A minibinder variant series against an Rhs-associated protein

A phenylalanine on a loop of the target, an Rhs-associated protein, is the landmark of this site, and both helices of the 66-residue starting minibinder lean on it. The structures and binding effects described here may be plausible, but all are computed and none is measured.

Target sequence: MNSYDEDLIKDLGLKDLLKYVKVNKKPKIFLDLIEQKFDFAGSKIDWLQTNKHHSKSSNHASLLSDALLFITELKERYLANNLQVIYIGDNLTEFGYQFELRHLEELLVYFLDIPQHHYFISLEGDWCICISFEDYLDFGFSLNKK

Starting binder: MTPEELEYLKLRVLLQIKELFRRVHQEEVAEAERRNAAGLPPESGPGARTDEMNRALAAYRELAAL

The predicted pose of the binder on its target:
């Protein structure tokens, strides 16, 4: 376990949030699922090849507030609070962090503090939220017909 | 260097790396649009990061550990 995962787990534990989170030590299966279900444009999902794509360009100073609003709008339109989601960082963290979507807003600041791309993936891989290191916000449903 | 100066340096470096990532993102989007316009299939997985981006992140991680 690297220091980024250690620090994240420690921070969540100190805030009594770890009880909402299942730590998944083998998240690769979900990354493989995303690669099966989504098309890519370079290093990222090709959001133009998704359904109901929502996007926002944010910045470092307002990222948390912009992301909270973005998530609120997605929940109002598409995503129920009881859905299961896994957080996976693309670079620094090795584990996945599974939780019910109702807890995302409370957890978000701890994920966003890590300088990486942040993927919030439905367990079936049928939708994804990405908050990129460079402060882009994206959401889409898979078009993959498998 | 004071703790305040170090935190300012960390922030400045972070913002510079974010700008590098934004430029790469814009290039990736433009390439995807060209592929689509040419009728080429979408890419099936993420491309590799450039060496410059990897070096910049490594330098930031060293700085952040101070």
């Amino acid at each position: 376990m690297n220091s980024y995962d250690e620090d994240l787990i420690k921070d969540l534990g100190l805030k009594d949030l770890l009880k909402y989170v299942k730590v998944n030590k083998k998240p690769k299966i979900f990354l493989d699922l995303i690669e099966q279900k989504f098309d890519f444009a370079g290093s990222k999902i090709d959001w133009l090849q998704t359904n109901k794509h929502h996007s926002k360009s944010s910045n470092h100073a307002s990222l948390l507030s912009d992301a909270l609003l973005f998530i609120t709008e997605l929940k109002e339109r598409y995503l129920a609070n009881n859905l299961q989601v896994i957080y996976i960082g693309d670079n620094l963290t090795e584990f996945g962090y599974q939780f019910e979507l109702r807890h995302l807003e409370e957890l978000l600041v701890y994920f966003l503090d890590i300088p990486q791309h942040h993927y919030f993936i439905s367990l079936e891989g049928d939708w994804c939220i990405c908050i990129s290191f460079e402060d882009y916000l994206d959401f889409g449903f898979s078009l993959n017909k498998k | 260097m004071t703790p305040e100066e170090l935190e300012y340096l960390k922030l400045r470096v972070l913002l510079q790396i974010k700008e590098l990532f934004r430029r790469v993102h814009q290039e990736e989007v433009a390439e995807a649009e060209r592929r689509n316009a040419a009728g080429l299939p979408p890419e099936s997985g993420p491309g590799a990061r450039t060496d410059e981006m990897n070096r910049a992140l490594a330098a930031y991680r060293e700085l952040a550990a101070l």

Each variant is made from the reference, the best design so far, and compared with it. Changes are always in the binder and carry forward only when a variant becomes the reference.

1. H25D and P41S. In helix 1, H25 hydrogen-bonds to target K44 and rests on target Y136, while loop residue P41 has no steady partner. The pair is predicted to impair binding severely, and no reliable bound pose emerges. Losing the histidine ring is the likelier cause, although the changes are not separated.

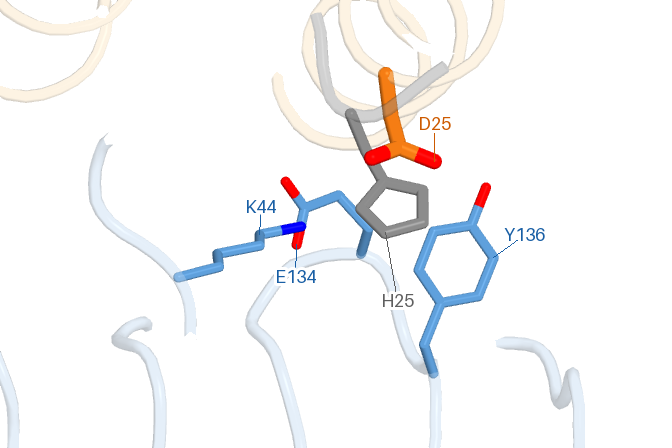
H25D beside target K44, E134 and Y136, with the old side chain gray, the new one orange and target residues blue. Here and below, any dashes link polar atoms that lie close in one sampled model; the discussion ignores those that don't recur across predictions.

2. I17L and P42S. I17 in helix 1 touches the target's landmark F133, and P42 in the loop lies against target D39. The calculation disfavors this variant. L17 still meets F133, but S42 only grazes target D46. Binder L57 loses F133 and binder P46 loses target S43, suggesting looser packing that a new hydrogen bond from binder R61 to target N91 does not offset.

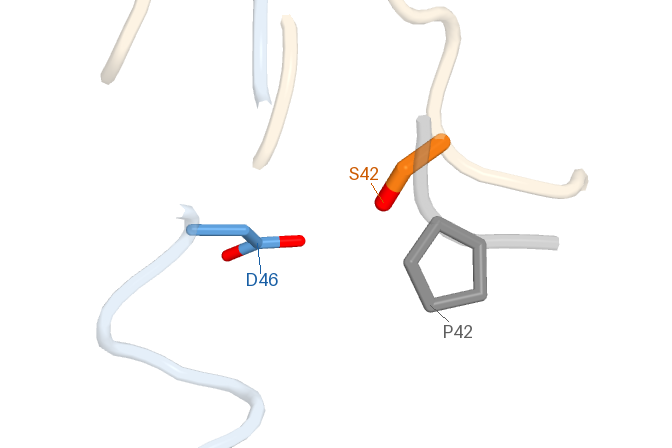
P42S near target D46, with the old binder laid onto the new pose.

3. L15H and R61K. L15 in helix 1 contacts target H60, and R61 in helix 2 contacts target Y4 and L92. Predicted binding is essentially unchanged. H15 has no lasting contact and K61 keeps only L92, so the lost contacts probably contribute little.

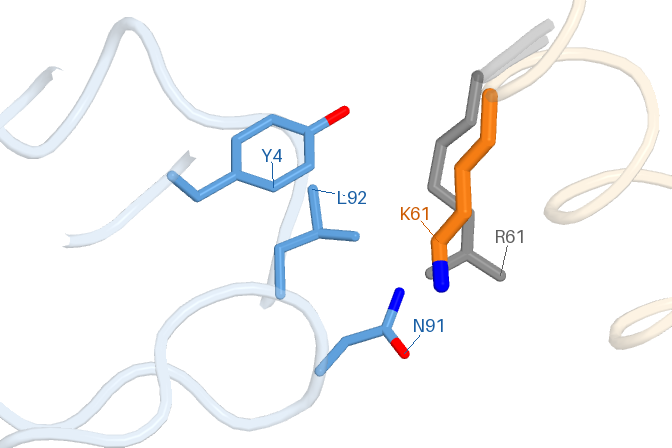
R61K with target Y4, N91 and L92.

4. F21Y and L57N. F21 in helix 1 sits among target H117, F133 and E134, and L57 reaches F133 from helix 2. This combination is strongly disfavored by the calculation. Y21 keeps the same neighbors, but N57 leaves F133 and merely brushes target P115, which binder Y60 no longer touches. A polar amide may disrupt this hydrophobic cluster, though the added tyrosine hydroxyl could also be costly.

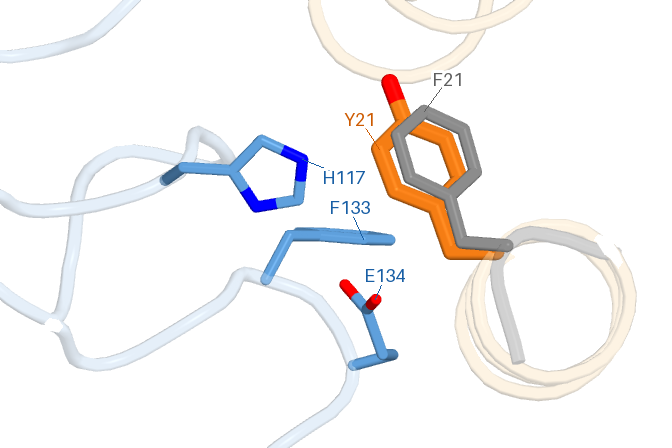
F21Y with target H117, F133 and E134.

5. K18V and R61E. K18 in helix 1 forms a salt bridge with target D135, hydrogen-bonds to target H60 and runs along target F133 and E134. R61 lies on target Y4 and L92. The changes are predicted to impair binding greatly, leaving the binder's placement uncertain. Valine has neither lysine's reach nor its charge, a plausible explanation, but the charge reversal at 61 may contribute.

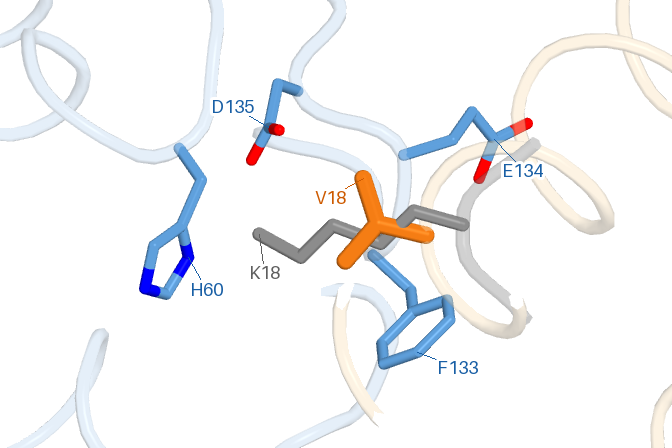
K18V laid onto the reference pose, with target H60, F133, E134 and D135.

6. N36R and S44G. N36 in helix 1 only skims target Q49, and S44 in the loop skims target E35 and F40. The pair is predicted to improve binding and becomes the reference. R36 forms a salt bridge with target D46 and lies along Q49. G44 touches little, but its neighbors E43 and G45 gain backbone hydrogen bonds to target G42, and binder P46 reaches target L31. Hydrogen bonds from binder E28 to target S43 and from binder E43 to target F40 disappear. The benefit may come from the new charge pair, a more pliable loop, or both.

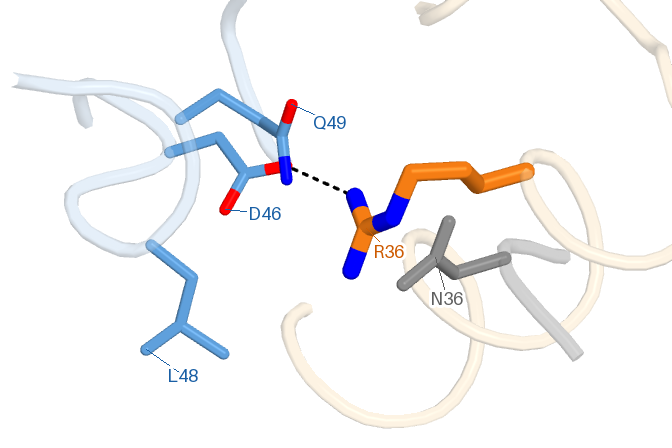
N36R with target D46, L48 and Q49.

7. I17L. The isoleucine against target F133 is now changed alone. The calculation has no clear preference. Leucine keeps that contact, while binder L57 again loses it, apparently a tolerable rearrangement in this background.

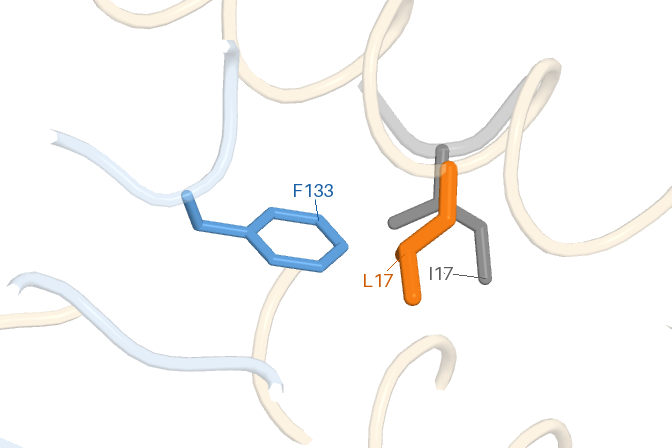
I17L with target F133.

8. R22A and G45Y. R22 in helix 1 pairs with target D135, hydrogen-bonds to the backbone of target E134 and leans on target Y136. Loop residue G45 bonds backbone to backbone with target G42. Together the changes are predicted to impair binding. Y45 preserves its backbone bond, whereas A22 retains only packing against E134, and binder K18 and H25 lose hydrogen bonds to target H60 and K44. Removing the arginine seems the likelier cost.

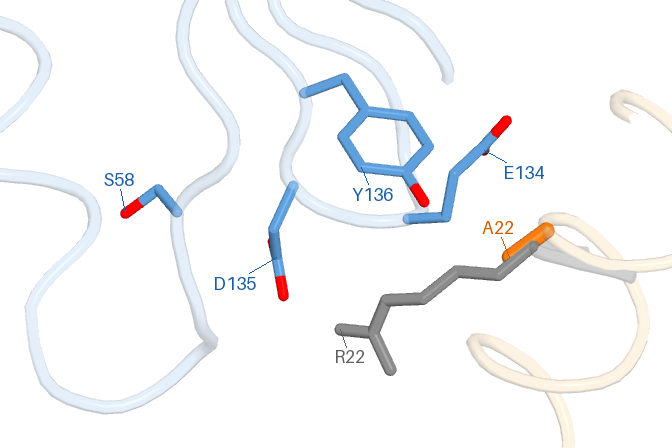
R22A with target S58, E134, D135 and Y136.

9. G44T and G45Q. G44 lightly touches target F40 and G42, and G45 holds the backbone bond to G42. This variant is disfavored by the calculation. T44 finds no stable partner, Q45 loses the bond, and binder E28, A32 and R36 lose packing on target G42, A41 and Q49, respectively. Glycine may permit a loop shape that these larger residues resist.

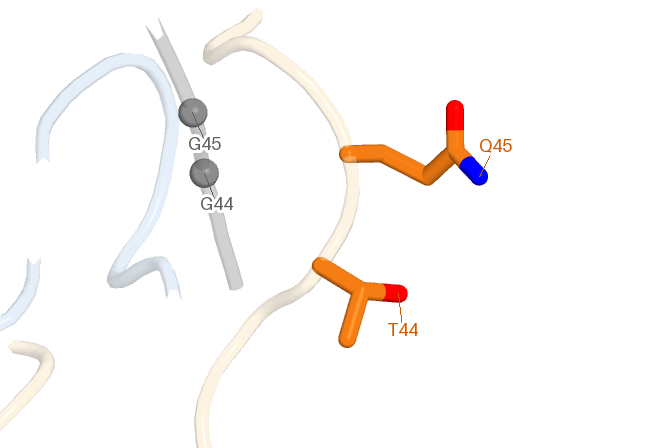
G44T and G45Q, with the old binder laid onto the new pose and no target residue near enough to draw.

10. I17V and R61L. I17 contacts target F133, and R61 in this reference contacts only target L92. The calculation favors the pair, making it the new reference. V17 and L61 keep the same partners, so the contacts do not explain the gain. Leucine may suit the nonpolar L92 better than arginine does, but neither change is tested alone.

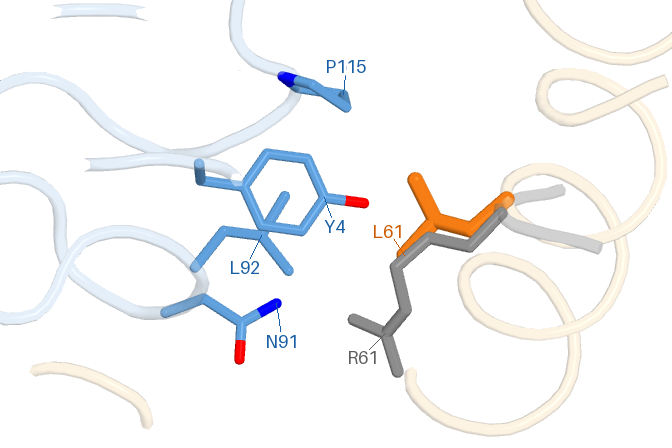
R61L with target Y4, N91, L92 and P115.

11. K18Y. Besides its salt bridge to target D135 and hydrogen bond to target H60, K18 here bonds to the backbone of target F133. This single change is predicted to impair binding severely. No dependable pose is found. As with variant 5, the result suggests that this niche needs a slender, positively charged side chain.

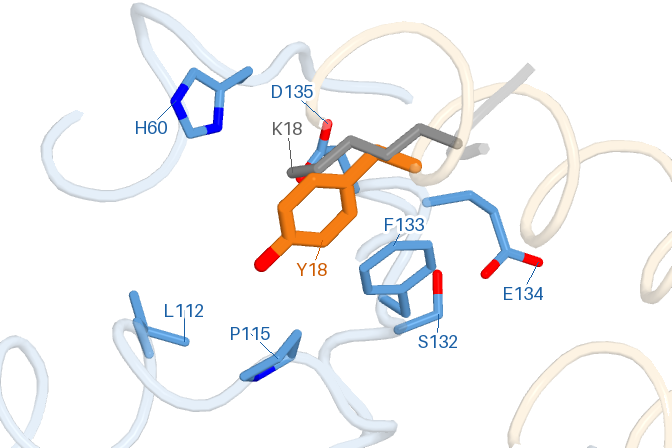
K18Y laid onto the reference pose, with target H60, L112, P115, S132, F133, E134 and D135.

12. P42S. The loop proline rests against target D39. Predicted binding stays about level, and serine keeps that contact. Both changes from variant 2 are thus tolerated singly in later references, so their earlier cost may reflect the combination or the different background.

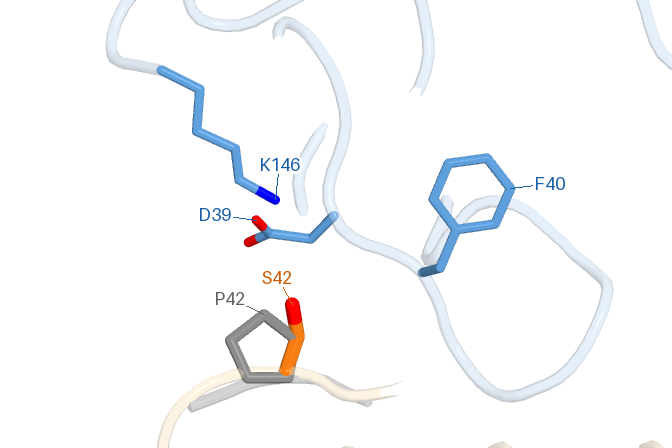
P42S with target D39, F40 and K146.

13. L15N. The leucine lies against target H60. The calculation is largely indifferent to the swap. N15 hardly reaches H60, binder K18 loses its bond to the target F133 backbone, and binder E28 picks up target A41. Together with variant 3, this suggests that position 15 is permissive.

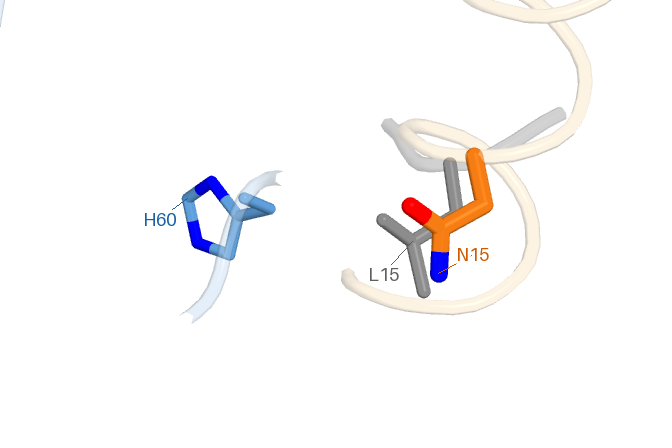
L15N with target H60.

14. R49D and L57Y. Loop residue R49 forms a salt bridge with target D90 and touches target N91, while L57 sits on target F133. These changes are predicted to impair binding. D49 has no steady contact, and binder H25, E28 and R36 lose some packing. Y57 keeps F133 and adds hydrogen bonds to N91 and the target P115 backbone. Placing an acid near D90 may outweigh those additions.

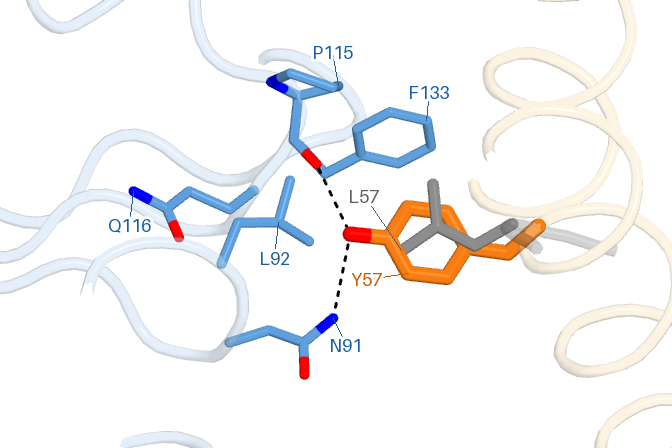
L57Y with target N91, L92, P115, Q116 and F133.

15. K18Y and H25R. K18 engages target H60 and the stretch from F133 to D135, and H25 engages target K44 and Y136. The calculation strongly disfavors the variant and cannot place it with confidence. K18Y is already very damaging alone in variant 11, so little can be inferred about H25R.

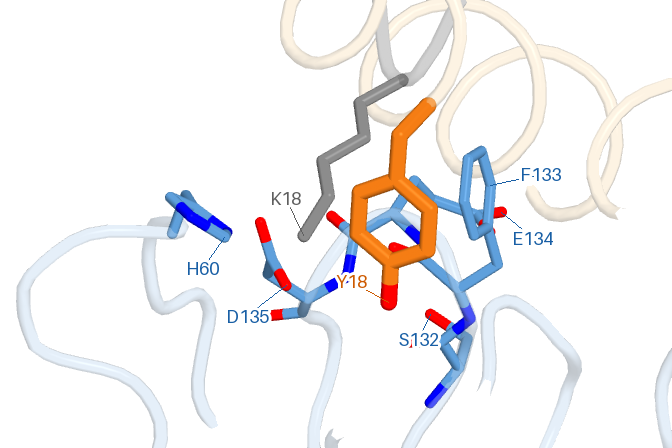
K18Y laid onto the reference pose, with target H60, S132, F133, E134 and D135.

16. R49Y. The arginine pairs with target D90 and contacts target N91. The change is predicted to improve binding, and the variant becomes the reference. Y49 nestles among target S43, D90, N91 and H117, hydrogen-bonding to D90 and the H117 backbone, and the backbone of binder G47 also bonds to D90. Binder K18, H25 and A48 lose hydrogen bonds to target H60, K44 and S43, respectively. A ring that fills this space and still makes polar contacts appears worth more than the salt bridge.

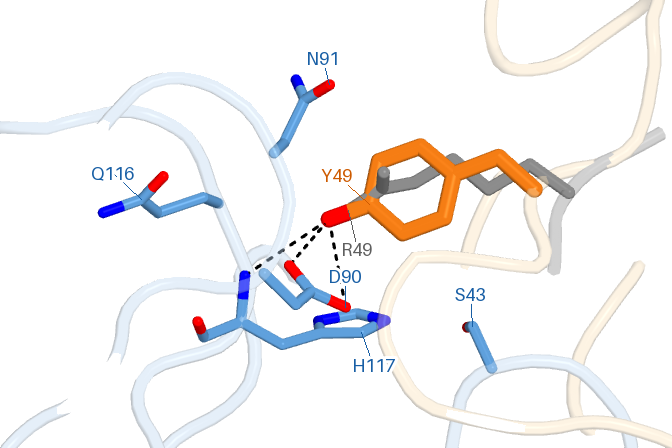
R49Y with target S43, D90, N91, Q116 and H117.

The best design overall is variant 16, which carries I17V, N36R, S44G, R49Y and R61L. It is predicted to bind far better than the start, with a confidently modelled interface.

Final binder: MTPEELEYLKLRVLLQVKELFRRVHQEEVAEAERRRAAGLPPEGGPGAYTDEMNRALAAYLELAAL

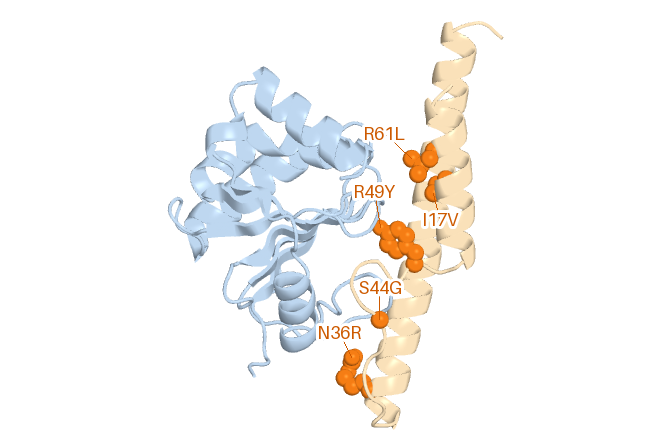
The final complex, with the target pale blue, the binder pale orange and side chains that differ from the start as orange spheres.

The predictions favor a binder that surrounds target F133 with nonpolar side chains, here L14, V17, F21 and L57, and meets target D135 with the long, positive K18 and R22. Lysine at 18 and tyrosine at 49 have the clearest support, because single changes test them. Evidence from paired changes also favors keeping R22 and H25, with arginine at 36 facing target D46, glycines at 44 and 45 beside target G42, and leucine at 61 against target L92. Binder positions 15 and 42 tolerate polar replacements, and 17 accepts several aliphatic residues. The predictions argue against tyrosine at 18 and, less directly, against short side chains at 18 or 22, acids at 25 or 49, added polarity at 21 and 57 together, and replacing both of the glycines at 44 and 45.